# An antibody Fv against the UPF0342 protein CSV79_05925

## The starting interface

The starting design was an antibody Fv lying across a mostly helical surface of the UPF0342 protein CSV79_05925, from an unclassified Sporosarcina. All structures and rankings here were computed predictions, not laboratory measurements.

Target sequence: MNTMIIEDTIRERATELEKEIRLSKEYIQLKEAYQHINEDEMTKKLFDNFRKLQESLQKKQMANERPTEEEITKLQNLAKRIQENERISKLLEAEQRLGFVIDEINKIFMKPMGELYGDMK

Starting design: VH: QVQLVESGGGVVQPGRSLRLSCAASGFFFSQQDMHWVRQAPGKGLEWVAIISENGNPKYYADSVKGRFTISRDNSKNTLHLQMNSLRAEDTAIYYCAREGWGYGILLVYNAIDVWGQGTTVTVSS VL: QSVLTQPPSVSEAPRQRVTISCSGSSSNNIFVFINWYQQFPGKAPKLLIYYTSFRQSGVSDRFSGSKSGTSASLAISGLQSEDEAYYYCAAAEWNFLHTVFGGGTKLTVL

In silico complex, binder last:
Amino acid sequence: MNTMIIEDTIRERATELEKEIRLSKEYIQLKEAYQHINEDEMTKKLFDNFRKLQESLQKKQMANERPTEEEITKLQNLAKRIQENERISKLLEAEQRLGFVIDEINKIFMKPMGELYGDMK
Amino acid sequence: QVQLVESGGGVVQPGRSLRLSCAASGFFFSQQDMHWVRQAPGKGLEWVAIISENGNPKYYADSVKGRFTISRDNSKNTLHLQMNSLRAEDTAIYYCAREGWGYGILLVYNAIDVWGQGTTVTVSS
Amino acid sequence: QSVLTQPPSVSEAPRQRVTISCSGSSSNNIFVFINWYQQFPGKAPKLLIYYTSFRQSGVSDRFSGSKSGTSASLAISGLQSEDEAYYYCAAAEWNFLHTVFGGGTKLTVL
């Protein structure tokens, strides 16, 4: 692994940005949405079961294996319950809003290169 | 302003090869899964391939498996599609496509949120 | 391979509401989270709806997505002539990697 040390001032400003993200409305709403999932045992179990099934099915794809009919039926049932769950829907909405913030930050970071190359509009 | 620009399309004979390129800008390219999607004249959209952010894994539609290779160069923000053993049915507009929302913990964000304008590949004898 | 089935065309008068359906047809594959794309002739597709019902940024609230049983729907209210386009549904397969598109629906505004 090549280790490149960036200038201390750039590192300091990036760390300040990380702290501001943690204080942002979008991050706080995401954190709260995740906590609300964990506070309800039925929701947490649904969330964890769906995530574990997704991971298992992706491992099967990597091994060039098909899911069983039982696994497909389980996926259909869990996915339906996931979409009907208000707490999980709020998590997904919060993830999107924070993702938009990250995209805006990228636009700012890329501005110097865009200006240098002129073809980025 | 997120942008994808494809290039490398053209007219070729069956059995020949072409290499498509896609220049990406305005986003963290190295953190996004990327796709190729094609559309034959007068037909619907057909997914072709996906490549993950770090270059592996890669997956292909059955119709192109073994003939096409997707690749990326994260240092140059470019996506590529090497198309070998081209057939008439590969005639299409080929779109470079970005999968959005790589920040979610559930794999429910499988949407393509940015599309290029496409590059046309015509395979004819 | 998995198939997402859409009607080939729908039409409706201006200011009315139209619904475009999308359904999966294979018991061995699951289409649980539906995305919707709009495509004008000669243009690239544009994302409208993801995760079945979430509207992409910048998309008019006249567009909405919903699901009933194993079928998803895109609804367009207050139809305008500029809504005339092809509309595609799409989903990941069971592995959450491969994407399958519906055949597309041509919307005509009468």
């Amino acid at each position: 692994m090549n280790t490149m040390i960036i200038e201390d001032t750039i590192r300091e400003r990036a760390t300040e940005l990380e702290k501001e993200i943690r204080l942002s409305k979008e991050y706080i709403q995401l954190k709260e949405a995740y906590q609300h999932i964990n506070e309800d045992e039925m929701t947490k179990k649904l969330f964890d079961n769906f995530r574990k099934l997704q991971e298992s099915l992706q491992k099967k794809q990597m091994a060039n294996e098909r899911p069983t009919e039982e696994e497909i039926t389980k996926l259909q049932n869990l996915a339906k319950r996931i979409q009907e769950n208000e707490r999980i829907s709020k998590l997904l909405e919060a993830e999107q809003r924070l993702g938009f913030v990250i995209d805006e930050i990228n636009k700012i970071f890329m501005k110097p290169m865009g200006e240098l190359y002129g073809d980025m509009k | 302003q997120v942008q994808l620009v494809e290039s490398g399309g053209g007219v070729v004979q069956p059995g020949r090869s072409l290499r498509l390129s896609c220049a990406a800008s305005g986003f963290f390219f190295s953190q996004q899964d990327m796709h190729w999607v094609r559309q034959a004249p007068g037909k619907g959209l057909e997914w072709v391939a996906i490549i993950s952010e770090n270059g592996n894994p890669k997956y292909y539609a059955d119709s192109v498996k073994g003939r096409f290779t997707i690749s990326r160069d994260n240092s140059k923000n470019t996506l590529h599609l090497q198309m070998n053993s081209l057939r008439a049915e590969d005639t299409a507009i080929y779109y470079c496509a970005r999968e959005g929302w790589g920040y979610g913990i559930l794999l429910v964000y499988n949407a393509i949120d940015v599309w290029g304008q496409g590059t046309t590949v015509t395979v004819s004898s | 391979q998995s198939v997402l089935t859409q009607p080939p065309s729908v039409s409706e008068a201006p200011r009315q509401r139209v619904t475009i359906s999308c359904s999966g047809s294979s018991s061995n594959n699951i289409f649980v989270f539906i995305n919707w794309y709009q495509q004008f002739p000669g243009k690239a597709p544009k994302l409208l709806i993801y995760y079945t019902s979430f509207r992409q940024s910048g998309v008019s609230d006249r567009f909405s997505g919903s699901k009933s049983g194993t079928s998803a729907s895109l609804a367009i209210s207050g139809l305008q002539s500029e809504d005339e386009a092809y509309y595609y549904c799409a989903a990941a397969e069971w592995n959450f990697l491969h994407t399958v598109f519906g055949g597309g629906t041509k919307l005509t505004v009468l």

The prefixes H: and L: mark the antibody's heavy and light chains, and unprefixed residues belong to the target. Numbering is sequential along each chain.

In CDR-H1, H:Phe28 rested against Ile102, Asn106 and Phe109. From CDR-H3, H:Ile105 and H:Leu106 covered Phe47 and Arg51. The light chain laid L:Phe33 and L:Phe96 against Phe50, L:Tyr51 against Gln83 and Leu92, and L:Trp94 against Leu57, Gln61 and Pro67.

## CDR-H3 and the light-chain aromatics

The first mutant was H:Pro57Gln/H:Trp101Tyr/L:Phe54Leu. H:Pro57 had made no stable contact, H:Trp101 had grazed Gln96, and L:Phe54 had leaned on Glu93. It ranked better and became the parent sequence. H:Tyr101 packed against Gly99 and Asp103, with a hydrogen bond to Asp103 and a backbone hydrogen bond to Gln96, while contacts at the other two positions were unchanged. A smaller ring bearing a hydroxyl plausibly suited this polar stretch, although its contribution was not isolated.

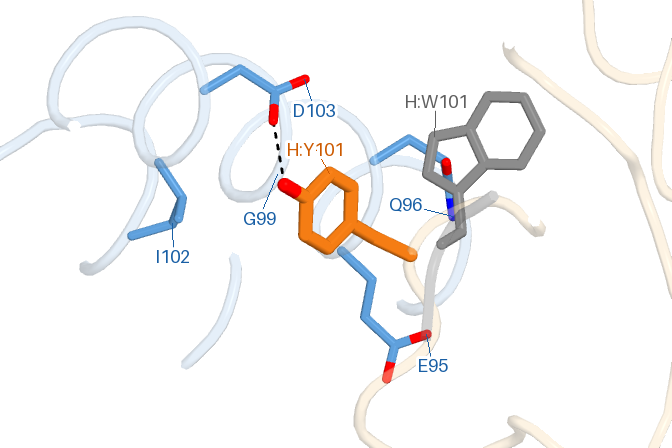
H:Trp101Tyr beside Gln96, Gly99 and Asp103, with the old side chain gray, the new one orange and target residues blue. In every panel, a dashed line is a polar contact in that particular model; the text follows the consensus of the predictions, so the two can differ.

L:Phe33Leu/L:Asn95Glu replaced a ring set among Phe50, Ala79, Ile82 and Gln83, and an asparagine bonded to Gln61 and, by a backbone hydrogen bond, to Gln58. The mutant ranked far worse. The Fv adopted a different pose, with L:Leu33 on Ile72 and Gln76 and L:Glu95 in a salt bridge with Arg66. Either the lost ring or the new charge could have displaced it.

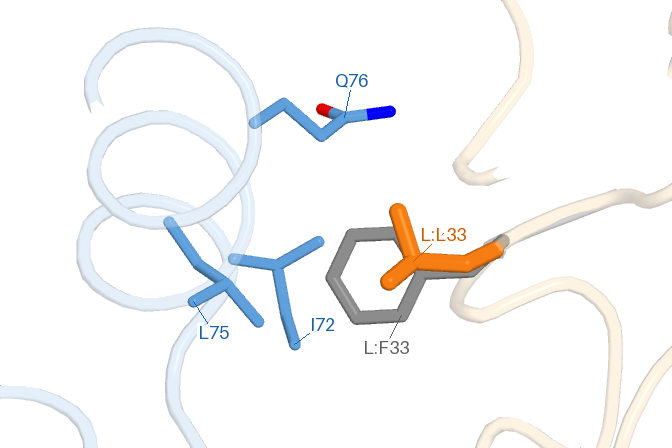
L:Phe33Leu near Ile72, Leu75 and Gln76, with the parent superimposed on the mutant's pose.

H:Tyr101Trp/L:Asn29Lys/L:Phe33Trp altered the tyrosine bonded to Asp103, an asparagine brushing Gln76, and the same light-chain ring. The combination was predicted to weaken binding. H:Trp101 touched Gly99 and Ile102 without the tyrosine's hydrogen bonds, L:Lys29 brought a positive charge near Arg66, and L:Trp33 lost Ala79. Missing bonds and charge repulsion may both have contributed.

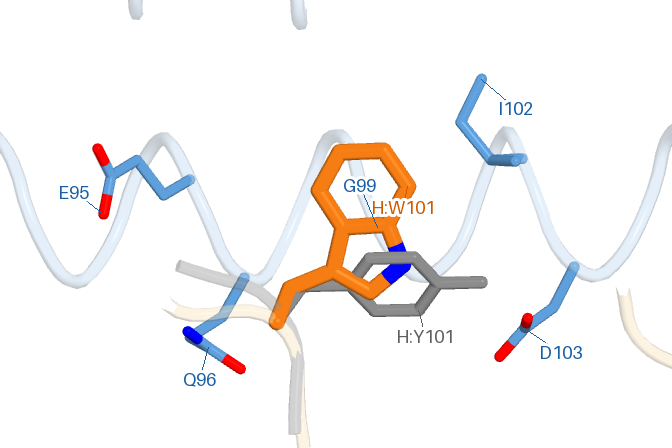
H:Tyr101Trp beside Gly99, Ile102 and Asp103.

In H:Phe28Val/H:Gly104Tyr, the phenylalanine had covered Ile102 and Asn106, and the glycine had made a backbone hydrogen bond to Glu95. This pair ranked lower. H:Tyr104 lay against Glu95 and bonded to Gln96, but H:Val28 scarcely reached Asn106, and H:Phe27 lost its backbone bond there. Valine was probably too short to replace the ring.

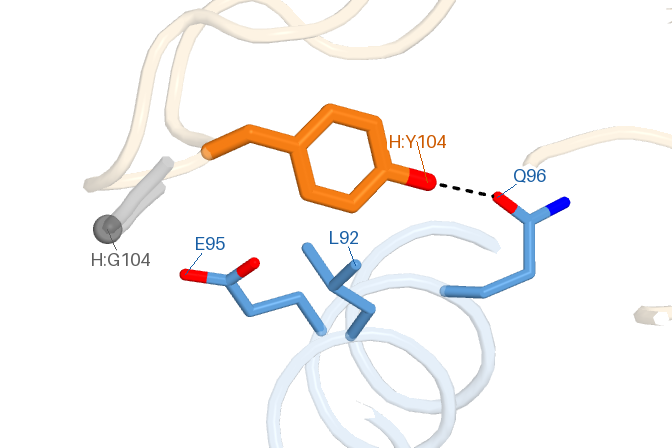
H:Gly104Tyr near Leu92, Glu95 and Gln96.

H:Tyr101Pro/H:Gly102Ser/L:Trp94Val changed the tyrosine at Asp103, a glycine skimming Glu95 and Gln96, and a tryptophan spanning Leu57, Lys60, Gln61 and Pro67. These mutations were predicted to impair binding. Neither new heavy-chain residue held a contact, and L:Val94 reached only Pro67 and Ile72, suggesting that small side chains could not cover the surfaces the rings had occupied.

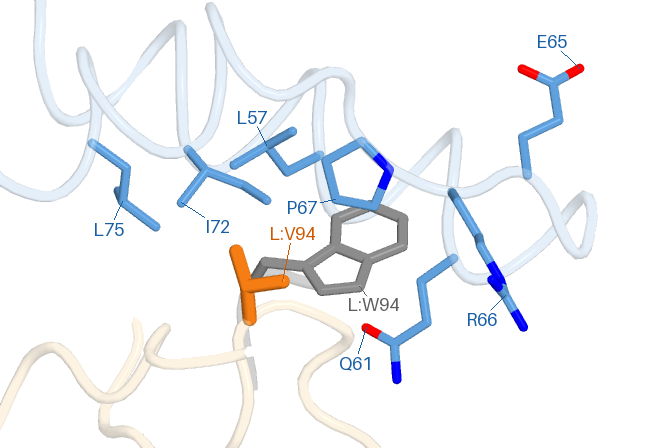
L:Trp94Val among Leu57, Gln61, Pro67 and Ile72.

H:Tyr103Pro/H:Leu107Met/L:Phe33Ile exchanged a tyrosine lying on Glu95, a leucine with a backbone bond to Gln54, and the ring at Phe50 and Ile82. It ranked worse than the parent sequence. H:Pro103 met Leu91, Leu92 and Glu95 but lacked the tyrosine's backbone bond to Glu95, whereas H:Met107 kept the bond to Gln54. L:Ile33 retained only Gln83, so lost hydrophobic packing was a likely factor.

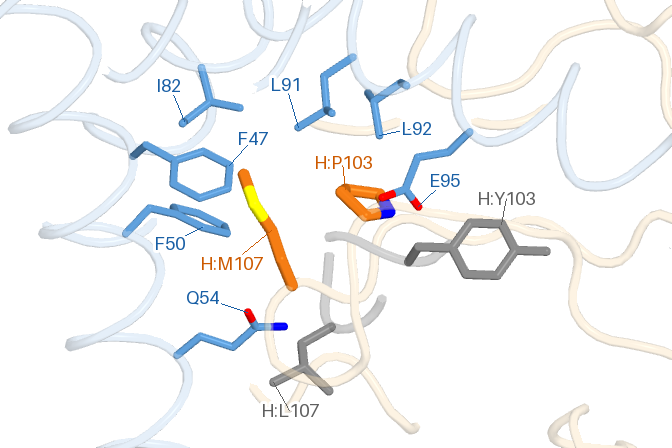
H:Tyr103Pro and H:Leu107Met with Phe47, Phe50, Gln54, Leu91, Leu92 and Glu95.

H:Arg98Gly/L:Phe96Trp involved an arginine salt-bridged to Asp103 and a ring nestled against Phe50, Gln54 and Leu75. It ranked far lower. The pose changed, leaving H:Gly98 without a lasting contact and L:Trp96 on Gln61. Removing the charge pair or crowding the ring's site could each explain the shift.

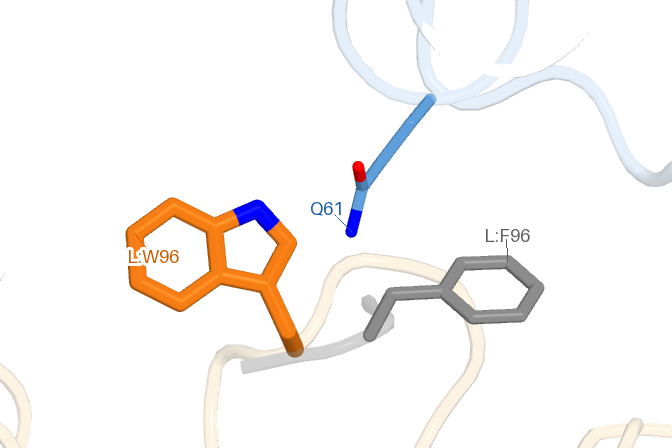
L:Phe96Trp beside Gln61, with the parent superimposed on the mutant's pose.

## CDR-H1 and the surroundings of CDR-L2

H:Phe28Thr/L:Leu54Ser substituted the ring on Ile102 and Asn106 and the leucine on Glu93. It was predicted to weaken binding greatly. L:Ser54 hydrogen-bonded to Glu93, but H:Thr28 only brushed Asn106. H:Phe27 lost its backbone bond, and L:Phe33 left Phe50 and Ala79 for Leu92. The new contacts apparently could not offset these losses.

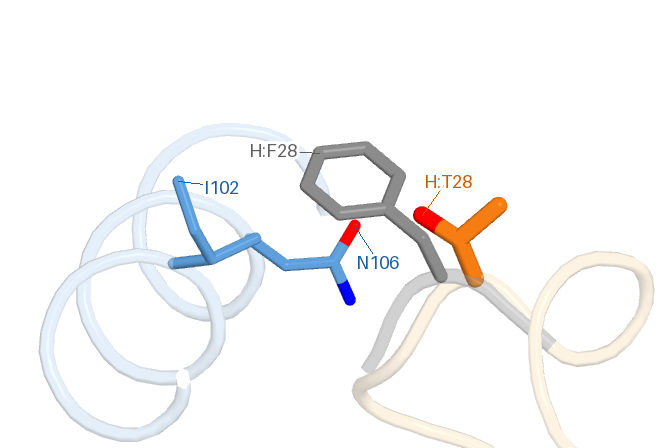
H:Phe28Thr beside Ile102 and Asn106.

H:Phe27Asp/H:Phe28Tyr changed the residue backbone-bonded to Asn106 and its neighbor on Ile102 and Asn106. The result ranked much worse. H:Asp27 lost that bond and merely grazed Met110, while H:Tyr28 kept only Asn106. Added polarity may have been a poor match for this partly hydrophobic patch.

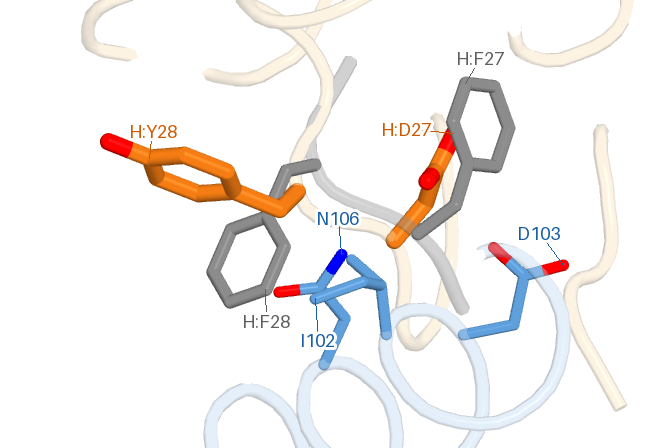
H:Phe27Asp and H:Phe28Tyr near Ile102, Asp103 and Asn106.

In H:Gly100Ser/L:Tyr51Phe, the glycine had lightly touched Gln96. The tyrosine had contacted Gln83, Ser89 and Leu92 and bonded to the Ile82 backbone. This mutant ranked higher and became the parent sequence. H:Ser100 hydrogen-bonded to Gln96, and L:Phe51 packed against Ile82, Gln83 and Leu92. Elsewhere, L:Leu54 gained Ser89, H:Tyr103 traded packing at Glu95 for Ile102, and H:Tyr101 lost its bond to Asp103. The benefit may have come from adding a hydroxyl beside a glutamine, removing one beside nonpolar side chains, or both.

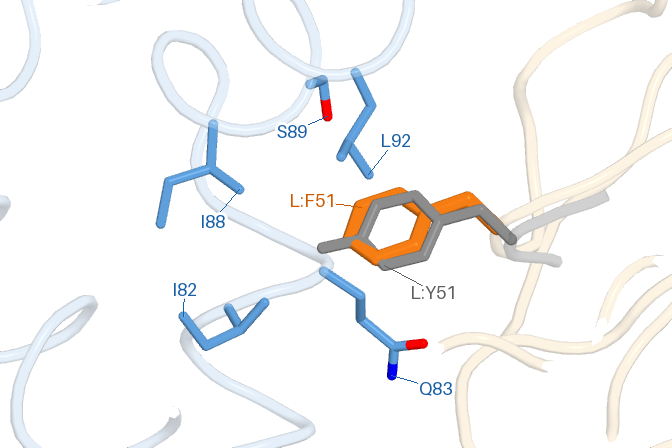
L:Tyr51Phe among Ile82, Gln83, Ser89 and Leu92.

## CDR-H1 with the central and light-chain loops

H:Phe28His/L:Asn28Pro/L:Phe33Trp replaced the ring on Ile102, Asn106 and Phe109, an asparagine bonded to Arg66, and the ring on Phe50, Ile82 and Gln83. Together they were predicted to impair binding severely. H:His28 and L:Pro28 made only glancing contacts, and L:Trp33 exchanged Gln83 for Ala79. Histidine was perhaps too small and polar for its site, though the lost Arg66 bond could also have mattered.

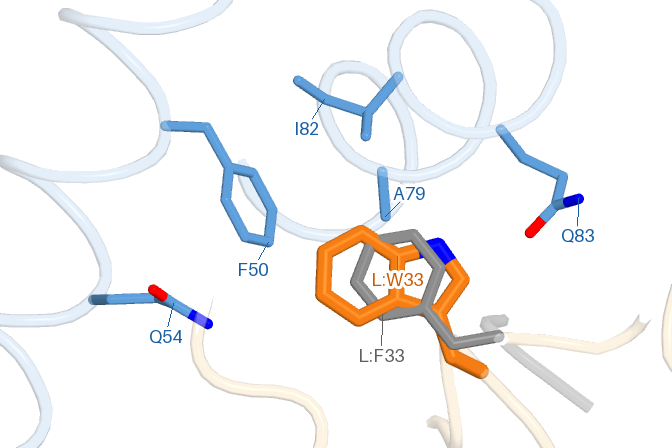
L:Phe33Trp among Phe50, Ala79, Ile82 and Gln83.

H:Phe28Tyr/H:Leu106Tyr/L:Tyr50Gly altered the same CDR-H1 ring, a leucine against Tyr34, Phe47 and Arg51, and a framework tyrosine on Gln96. The mutant ranked lower. H:Tyr28 held Ile102 and Asn106 but not Phe109, H:Tyr106 just skimmed Arg51 and Gln54, and L:Gly50 had no persistent partner. Thinner packing at any of the three sites could have been responsible.

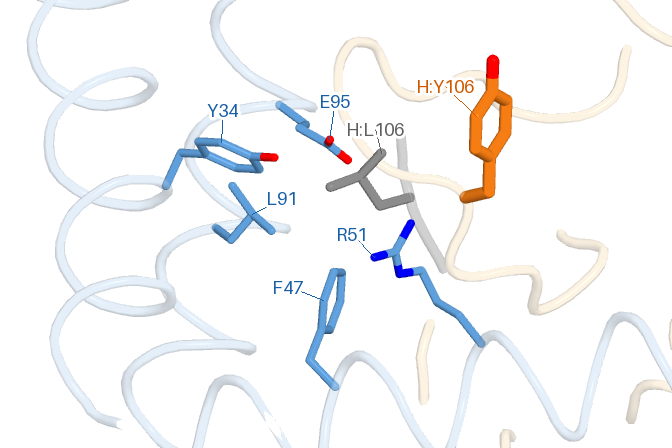
H:Leu106Tyr near Tyr34, Phe47 and Arg51.

H:Phe28Thr/L:Trp94Val changed that CDR-H1 ring along with the tryptophan covering Leu57, Lys60, Gln61, Pro67 and Ile72. It ranked far worse than the parent sequence. H:Thr28 hardly reached Asn106, and L:Val94 touched only Pro67 and Leu75. Shrinking both aromatics probably loosened two separate anchors.

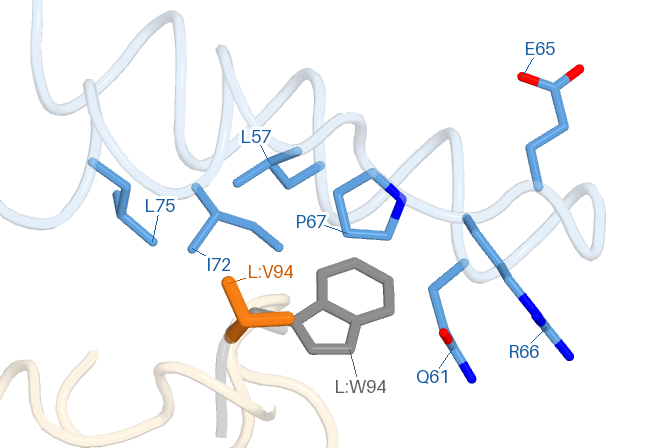
L:Trp94Val with Leu57, Gln61, Pro67, Ile72 and Leu75.

L:Gln56Tyr/L:Asn95Ser exchanged a glutamine at the edge of Gln96 and the asparagine bonded to Gln61. It ranked about the same, and the parent sequence was retained. L:Tyr56 lay against Gln96 and Phe100, while L:Ser95 touched Gln61 without bonding to it. Other residues gained hydrogen bonds to Gln61 and Gln96, so the contacts did not readily explain the unchanged rank.

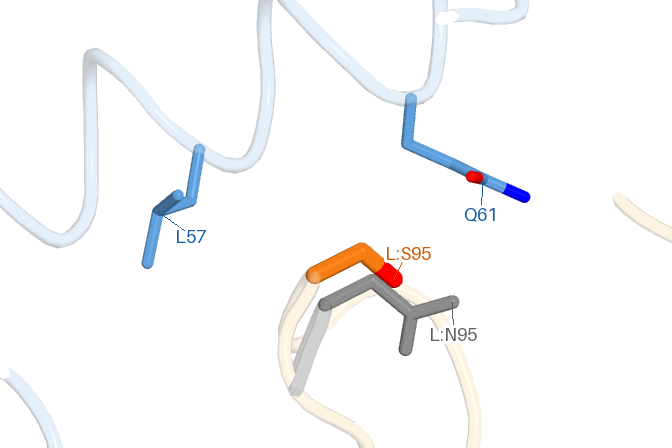
L:Asn95Ser beside Leu57 and Gln61.

## The whole interface

The best design combined H:Pro57Gln/H:Trp101Tyr/L:Phe54Leu with H:Gly100Ser/L:Tyr51Phe. It ranked far better than the start, and its interface was predicted with moderate confidence.

Final design: VH: QVQLVESGGGVVQPGRSLRLSCAASGFFFSQQDMHWVRQAPGKGLEWVAIISENGNQKYYADSVKGRFTISRDNSKNTLHLQMNSLRAEDTAIYYCARESYGYGILLVYNAIDVWGQGTTVTVSS VL: QSVLTQPPSVSEAPRQRVTISCSGSSSNNIFVFINWYQQFPGKAPKLLIYFTSLRQSGVSDRFSGSKSGTSASLAISGLQSEDEAYYYCAAAEWNFLHTVFGGGTKLTVL

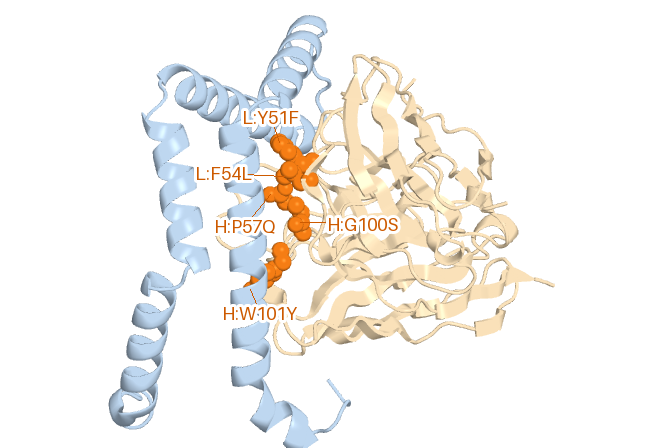
The final complex, with the target pale blue, the binder pale orange and side chains differing from the start as orange spheres.

Because every mutant carried several mutations, preferences at single positions remained inferences. The predictions favored broad hydrophobic anchors: phenylalanine at H:28 against Ile102 and Phe109, phenylalanines at L:33 and L:96 around Phe50, tryptophan at L:94 across Leu57 and Pro67, and leucine at H:106 on Phe47. In CDR-L2, they favored phenylalanine at L:51 between Ile82 and Leu92, and accepted leucine at L:54.

Along Gln96 and Asp103, the favored partners were polar: arginine at H:98 for the salt bridge, serine at H:100 for a hydrogen bond, and tyrosine at H:101, although its bond to Asp103 did not persist. The predictions argued against shrinking the anchors, making them more polar, swapping their phenylalanines for tryptophan, or placing a positive charge beside Arg66.